Substitutions in a nanobody against a HEPN domain protein

The target is a HEPN domain-containing protein from Actinomycetes, or possibly one domain of it.

Target sequence: MCADRIALAEDFLTTADRLMRSRPPEFRSAISRYYYSMYHAFRAVAYFNEGGDDKESHSALPGAVPRDFPDSAIWQNELKDARSRRNAADYDPYPILPAAWRDVAKDLQSKTPTLLALAGSYLKKRGCKHL

Starting nanobody: QVQLQESGGGLVQAGGSLRLSCAASGITFSGNILAWYRQTPGKQRERIAIIFGGGRAYYVDSVKGRFTISRDDAKNTMYLQMNSLIPEDTAVYYCNLYVYARLTVEEFWGRGTQVTVSS

Here is the predicted structure of the unmutated complex.
Amino acid sequence: MCADRIALAEDFLTTADRLMRSRPPEFRSAISRYYYSMYHAFRAVAYFNEGGDDKESHSALPGAVPRDFPDSAIWQNELKDARSRRNAADYDPYPILPAAWRDVAKDLQSKTPTLLALAGSYLKKRGCKHL
Amino acid sequence: QVQLQESGGGLVQAGGSLRLSCAASGITFSGNILAWYRQTPGKQRERIAIIFGGGRAYYVDSVKGRFTISRDDAKNTMYLQMNSLIPEDTAVYYCNLYVYARLTVEEFWGRGTQVTVSS
Repeated sequence: MCADRIALAEDFLTTADRLMRSRPPEFRSAISRYYYSMYHAFRAVAYFNEGGDDKESHSALPGAVPRDFPDSAIWQNELKDARSRRNAADYDPYPILPAAWRDVAKDLQSKTPTLLALAGSYLKKRGCKHL
Repeated sequence: QVQLQESGGGLVQAGGSLRLSCAASGITFSGNILAWYRQTPGKQRERIAIIFGGGRAYYVDSVKGRFTISRDDAKNTMYLQMNSLIPEDTAVYYCNLYVYARLTVEEFWGRGTQVTVSS
């Protein structure tokens, strides 16, 4: 159900925001949670239009965003970038500067609520119930 | 009340430059998405540049490399630097602000500023 996927995306956003407020802030973990929030918001949009439920590949999802989604090409690029940043945050064993992770986390923090708003508005227009 | 006010438009020779400004009152930009649109008579309004809260910007191909969008959230002001102007850039330019709440989006618009590029 589209509403359940948006609720999952909102849960990831809430977790990411809590990680940003922890003492000390958990920037690398927050980056991962912001990405998964964006990921699940995009899955809600992609599955609603195509009737399928299994776009399981992180690399395939940007291409599945509908052409009529607002700024589809821009958000495809933003999702690819967020995935790259999440991969770096999860797997780079040599984090050099804490400020670099803070800057990435803050950038995703500014984008993630925006994407959820656009996805919610899109899904409401297309008849998604319980939003 | 939310108000957006554009300034900096006018008449300029082809090859010239202009800098547009958009100041907001009644709301802060607060990391929201901002955009510049333009409209020529008889055509639909076209978004030419968009800027995210973190500063990443996107442009339509017709202005890429010539126009630069920027923001100063501390001054609650957005800018459009327009270089290498051509007559096809003649239009009314509009400031646009997207405001996000839970699962909804609202847009606010300025009144527009005329840019005229003479050949």

The site is mostly helical. On the target, acidic D71, E78 and D81 lie around I74 and W75, a stretch from S110 to K124 offers many small or nonpolar side chains, and I6 and E10 lie nearby. All structures and binding effects here are computed rather than measured.

Each step is compared with the working design, the best so far, which begins as the starting nanobody. Substitutions are always in the binder, and numbering runs sequentially along each chain.

Step 1. Binder Y58, in CDR2, rests against target I74 and E78 and hydrogen-bonds to N77 and E78. Is the Y58R variant a stronger or weaker binder than the working design?

Prediction: Far weaker, so Y58 stays. No reliable bound arrangement emerges. Despite the acidic neighborhood, a flexible positive side chain apparently cannot replace the ring and its hydroxyl.

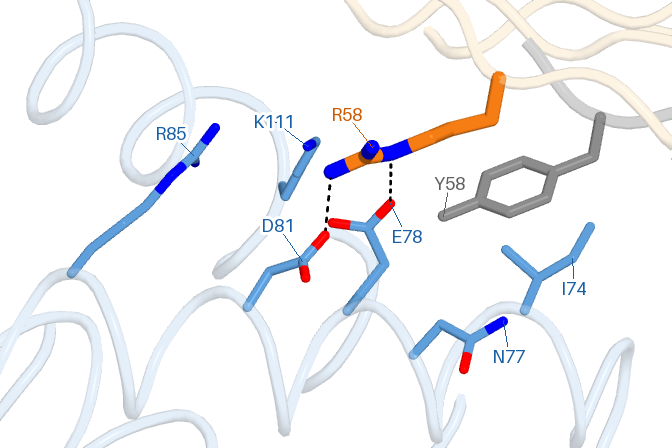
Y58R near target I74, N77 and E78, with the old side chain gray, the new one orange and target residues blue. These views use one predicted model apiece and draw its polar contacts as dashes; the description keeps to bonds found in a majority of the models.

Step 2. Binder F52, in CDR2, lies against target I74, W75 and K111. Is F52L deleterious to binding?

Prediction: No, it is advantageous, and it enters the working design. Leucine contacts target E78 and K111, while the backbones of binder G54 and L103 gain hydrogen bonds to target S110 and K124, respectively. The smaller side chain may let the loops settle more favorably.

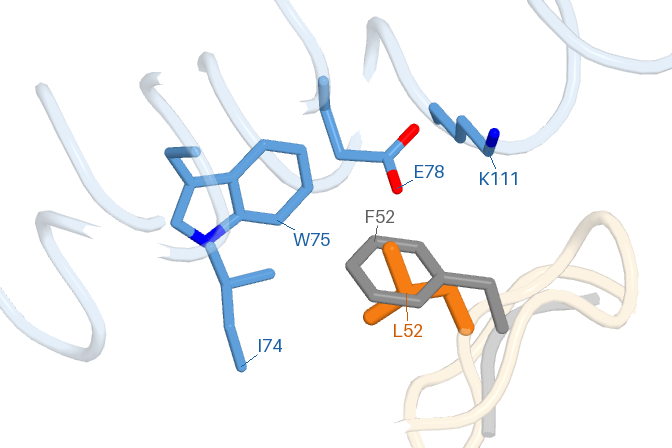
F52L with target I74, W75, E78 and K111.

Step 3. Binder Y98, in CDR3, has no consistent contact with the target. Would Y98R likely compromise the binder's hold?

Prediction: Yes, it likely would, so it is set aside. Arginine forms a salt bridge with target D71, but binder L103 trades target I6 for L131 and loses its backbone bond to K124. In this design, that shift may outweigh the new charge pair.

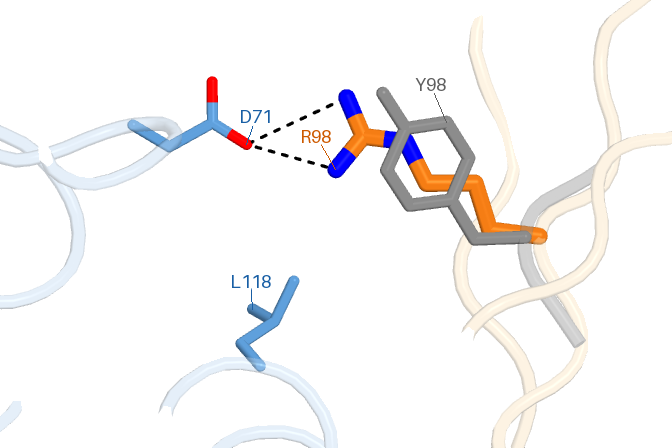
Y98R with target D71 and L118.

Step 4. Y98F removes the hydroxyl from the same unengaged tyrosine. Is this variant likely to gain or lose affinity?

Prediction: Likely neither; affinity probably holds, and Y98 remains. Phenylalanine finds no lasting partner either, suggesting that the hydroxyl contributes little.

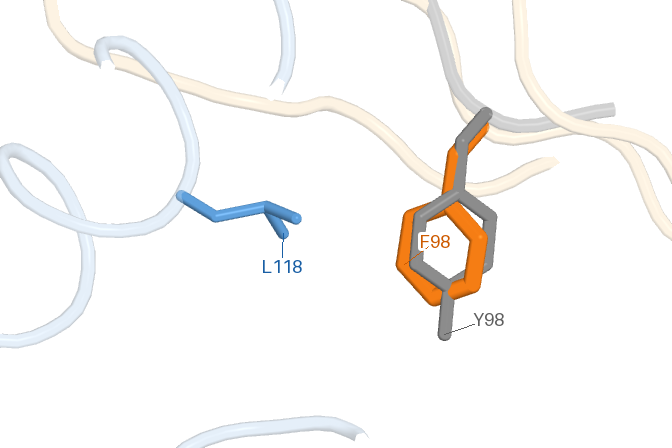
Y98F with target L118.

Step 5. Binder Y58 still touches target I74 and hydrogen-bonds to N77 and E78. Y58D: keep or toss, binding-wise?

Prediction: Toss; binding worsens greatly, and the binder cannot be placed with confidence. Aspartate may be repelled by target E78, but since both charges fare badly, losing tyrosine's shape and hydrogen bonds is the simpler explanation.

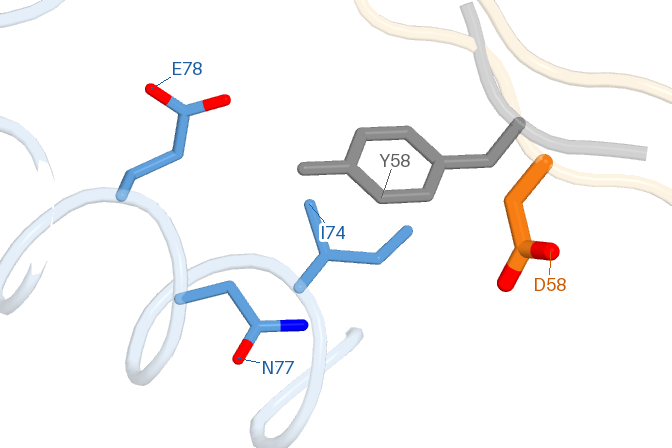
Y58D with target I74, N77 and E78.

Step 6. Binder I33, in CDR1, contacts target T114. Binder L103, in CDR3, sits against target I6 and G120, with its backbone bonded to K124. Is the variant with I33V and L103W worse at binding than the working design?

Prediction: No, it is about equivalent, and neither substitution is kept. Valine only grazes T114. Tryptophan adds target E10 and L131 but loses the K124 bond, and binder V105 leaves target A117. Gains and losses may cancel, though the separate effects are unknown.

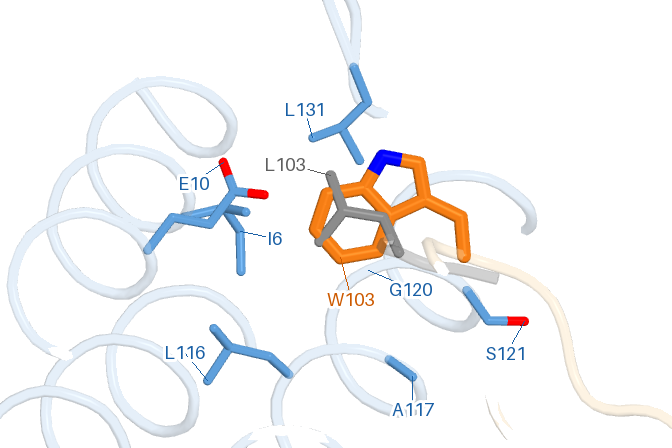
L103W with target I6, E10, G120 and L131.

Step 7. Y98Q replaces the binder's unengaged tyrosine with a neutral, polar side chain. Is this variant a stronger or weaker binder than the working design?

Prediction: Neither, about on par, so Y98 stays. Glutamine merely brushes target L118, and the ring appears dispensable.

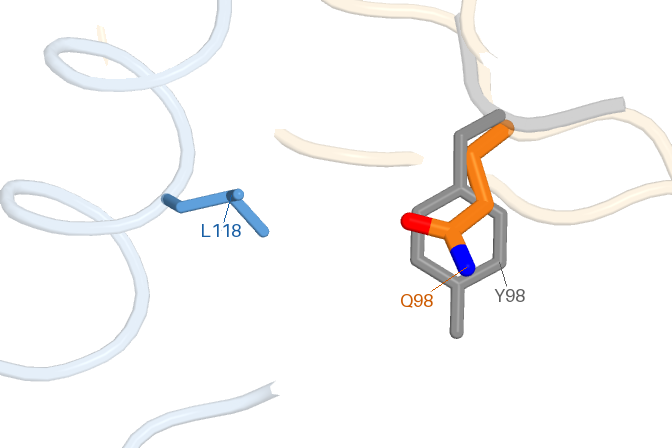
Y98Q with target L118.

Step 8. In CDR3, binder Y100 lies on target T114 and A117, and binder A101 just reaches A117. Are Y100I and A101G together deleterious to binding?

Prediction: No, the pair is advantageous and is carried forward. Isoleucine contacts T114, glycine skims A117, and binder L52 exchanges target K111 for W75. A compact side chain and a more flexible backbone may suit this helix, but neither substitution can be credited alone.

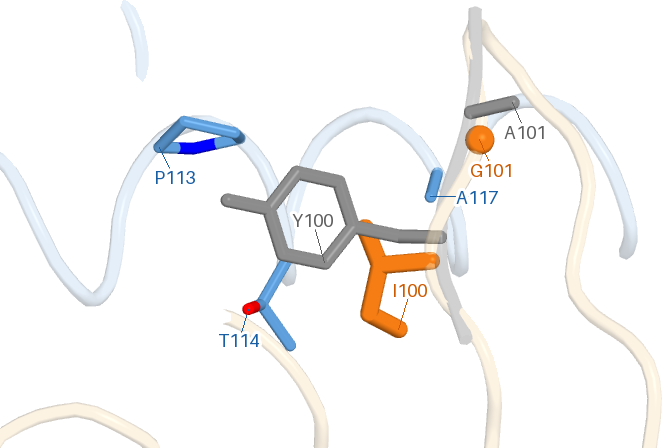
Y100I and A101G with target P113, T114 and A117.

Step 9. Binder G53, in CDR2, makes only glancing contact with target S110. Would G53P likely compromise the binder's hold?

Prediction: Unlikely; the hold probably tightens, and P53 joins the working design. Proline nestles against S110. Its ring may fill a small gap while steadying the loop.

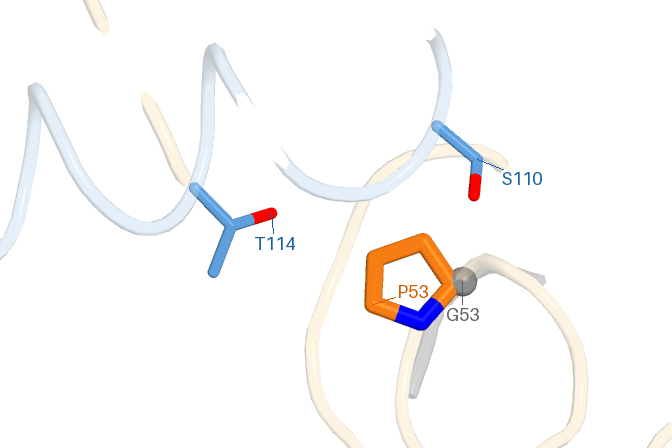
G53P with target S110 and T114.

Step 10. Binder I100 now contacts target T114 and A117. Binder L103 meets target I6, E10, L116 and G120, and its backbone hydrogen-bonds to S121 and K124. Is the variant with I100L and L103T likely to gain or lose affinity?

Prediction: Likely to lose affinity, so both are dropped. L100 adds target L118, but T103 touches only G120 and L131, without the backbone bonds, and binder V105 loses target A117 and L118. Shortening residue 103 is a plausible cause, although this pair does not isolate it.

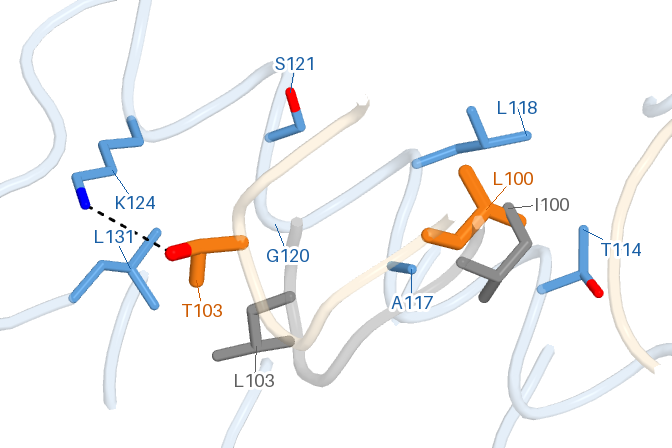
I100L and L103T with target T114, A117, L118, G120 and L131.

Step 11. Binder Y98 still lacks a steady partner in a working design that has acquired P53, I100 and G101 since step 3. Y98R in this setting: keep or toss?

Prediction: Keep; binding improves. Arginine again pairs with target D71, this time with no contacts lost elsewhere. The salt bridge appears in both attempts, so its value probably depends on whether the surrounding loops can accommodate it.

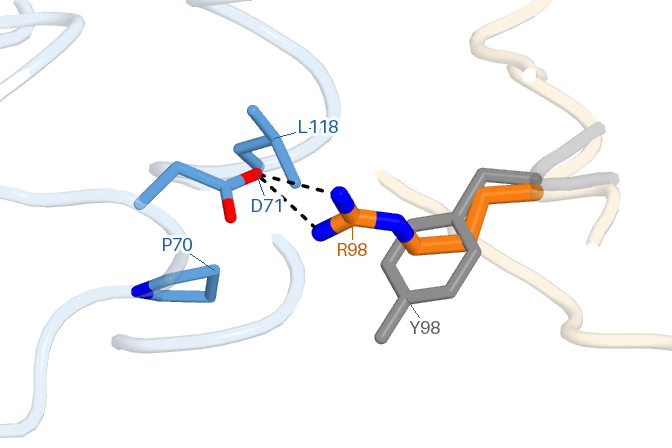
Y98R with target P70, D71 and L118.

Step 12. Binder R56, in CDR2, forms salt bridges with target E78 and D81, close to the like charge of K111. Is the R56K variant worse at binding than the working design?

Prediction: No, it is about equivalent, and R56 stays. Lysine retains E78 and remains near K111 but loses D81. A positive charge reaching E78 may be enough.

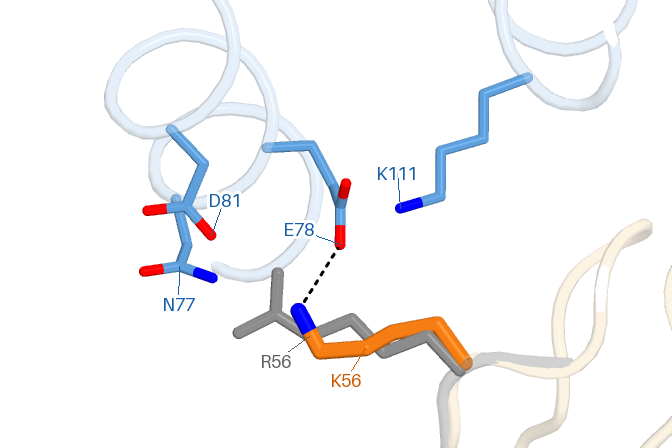
R56K with target E78, D81 and K111.

Step 13. Binder P53 rests on target S110. Is the P53R variant a stronger or weaker binder than the working design?

Prediction: Weaker, so proline is retained. Arginine also lies against S110, so the contacts do not explain the difference. Proline's compactness or its restraint of the backbone may matter.

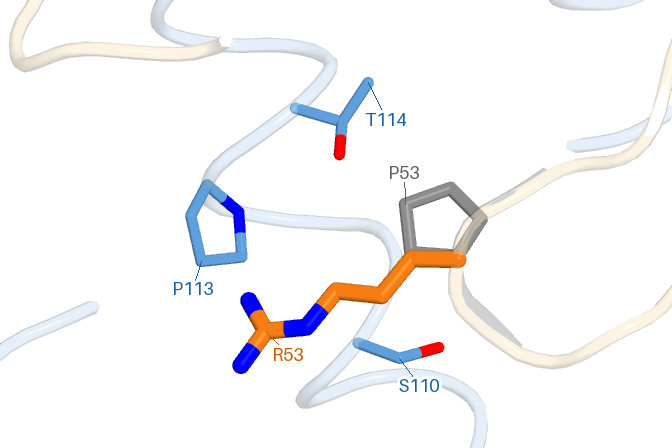
P53R with target S110, P113 and T114.

Step 14. Binder R102, in CDR3, forms a salt bridge with target E10. Is R102S deleterious to binding?

Prediction: No, it is roughly neutral, and it is not adopted. Serine has no lasting target contact, and binder I100 slips off target A117. The bridge may be worth little, as is common when water competes for charged groups.

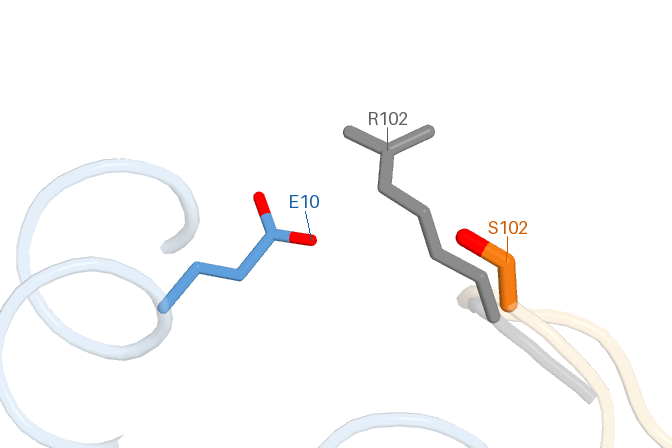
R102S with target E10.

Step 15. Binder L103 fits against target I6, E10 and G120, with backbone hydrogen bonds to S121 and K124. Would L103S likely compromise the binder's hold?

Prediction: Yes, likely severely, so L103 stays. Serine keeps only the G120 contact. Binder P53, I100 and R102 also lose target S110, A117 and E10, respectively. Leucine's nonpolar bulk seems to anchor CDR3 and help seat the wider interface.

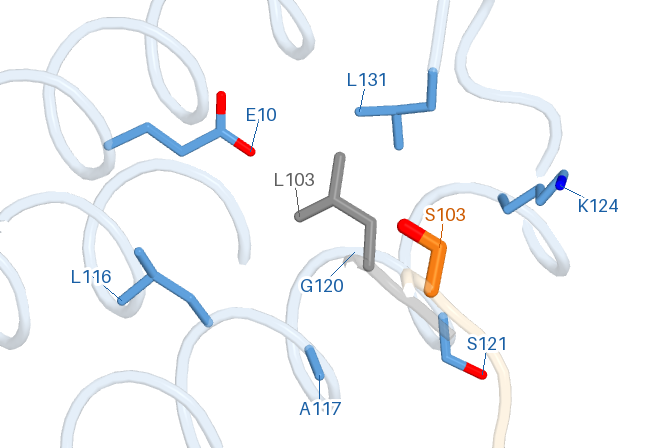
L103S with target E10, G120, S121 and K124.

Step 16. L103Y puts an aromatic ring where binder leucine meets target I6, E10 and G120. Is this variant likely to gain or lose affinity?

Prediction: Likely to lose affinity, so it is not kept. Tyrosine preserves those contacts and adds target L131 and a hydrogen bond to E10, while binder L52 gains target I74. However, the backbone bonds to S121 and K124 disappear, binder I100 and V105 leave target A117, and V105 also leaves L118. The ring may lift the loop from the helix.

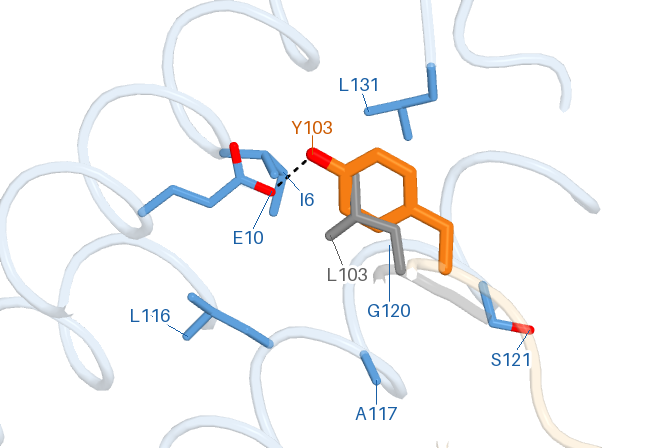
L103Y with target I6, E10, G120 and L131.

The best design overall comes from step 11 and carries F52L, G53P, Y98R, Y100I and A101G. It is predicted to bind far better than the start, with a confidently modelled interface.

Final nanobody: QVQLQESGGGLVQAGGSLRLSCAASGITFSGNILAWYRQTPGKQRERIAIILPGGRAYYVDSVKGRFTISRDDAKNTMYLQMNSLIPEDTAVYYCNLRVIGRLTVEEFWGRGTQVTVSS

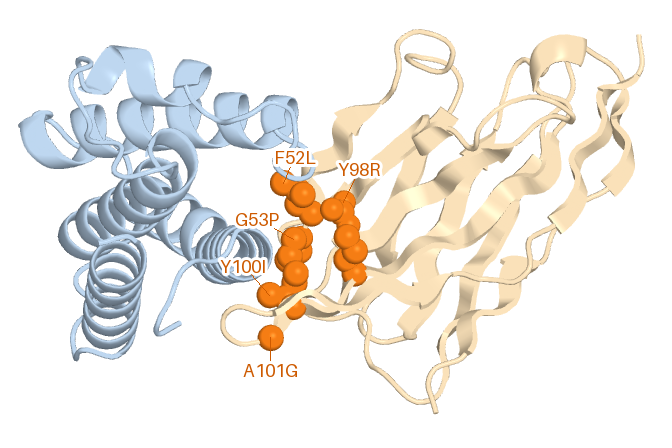
The final complex, with the target pale blue, the binder pale orange and side chains that differ from the start as orange spheres.

For this target, the predictions favor two binder anchors: tyrosine at 58, against target I74, N77 and E78, and leucine at 103, against target I6, E10 and G120. They also favor compact residues in the loops: leucine at 52, proline at 53, and isoleucine at 100 paired with glycine at 101. Nonpolar binder I33 and V105 add contacts along the helix bearing target T114 and A117.

Positive binder side chains suit the acidic patches selectively. Arginine or lysine serves at 56, the charge at 102 appears optional, and arginine at 98, facing target D71, helps only in the design with the altered loops. The predictions argue against a charge at 58, arginine at 53, and small polar residues or tyrosine at 103, where tryptophan, tried only alongside I33V, brings no gain.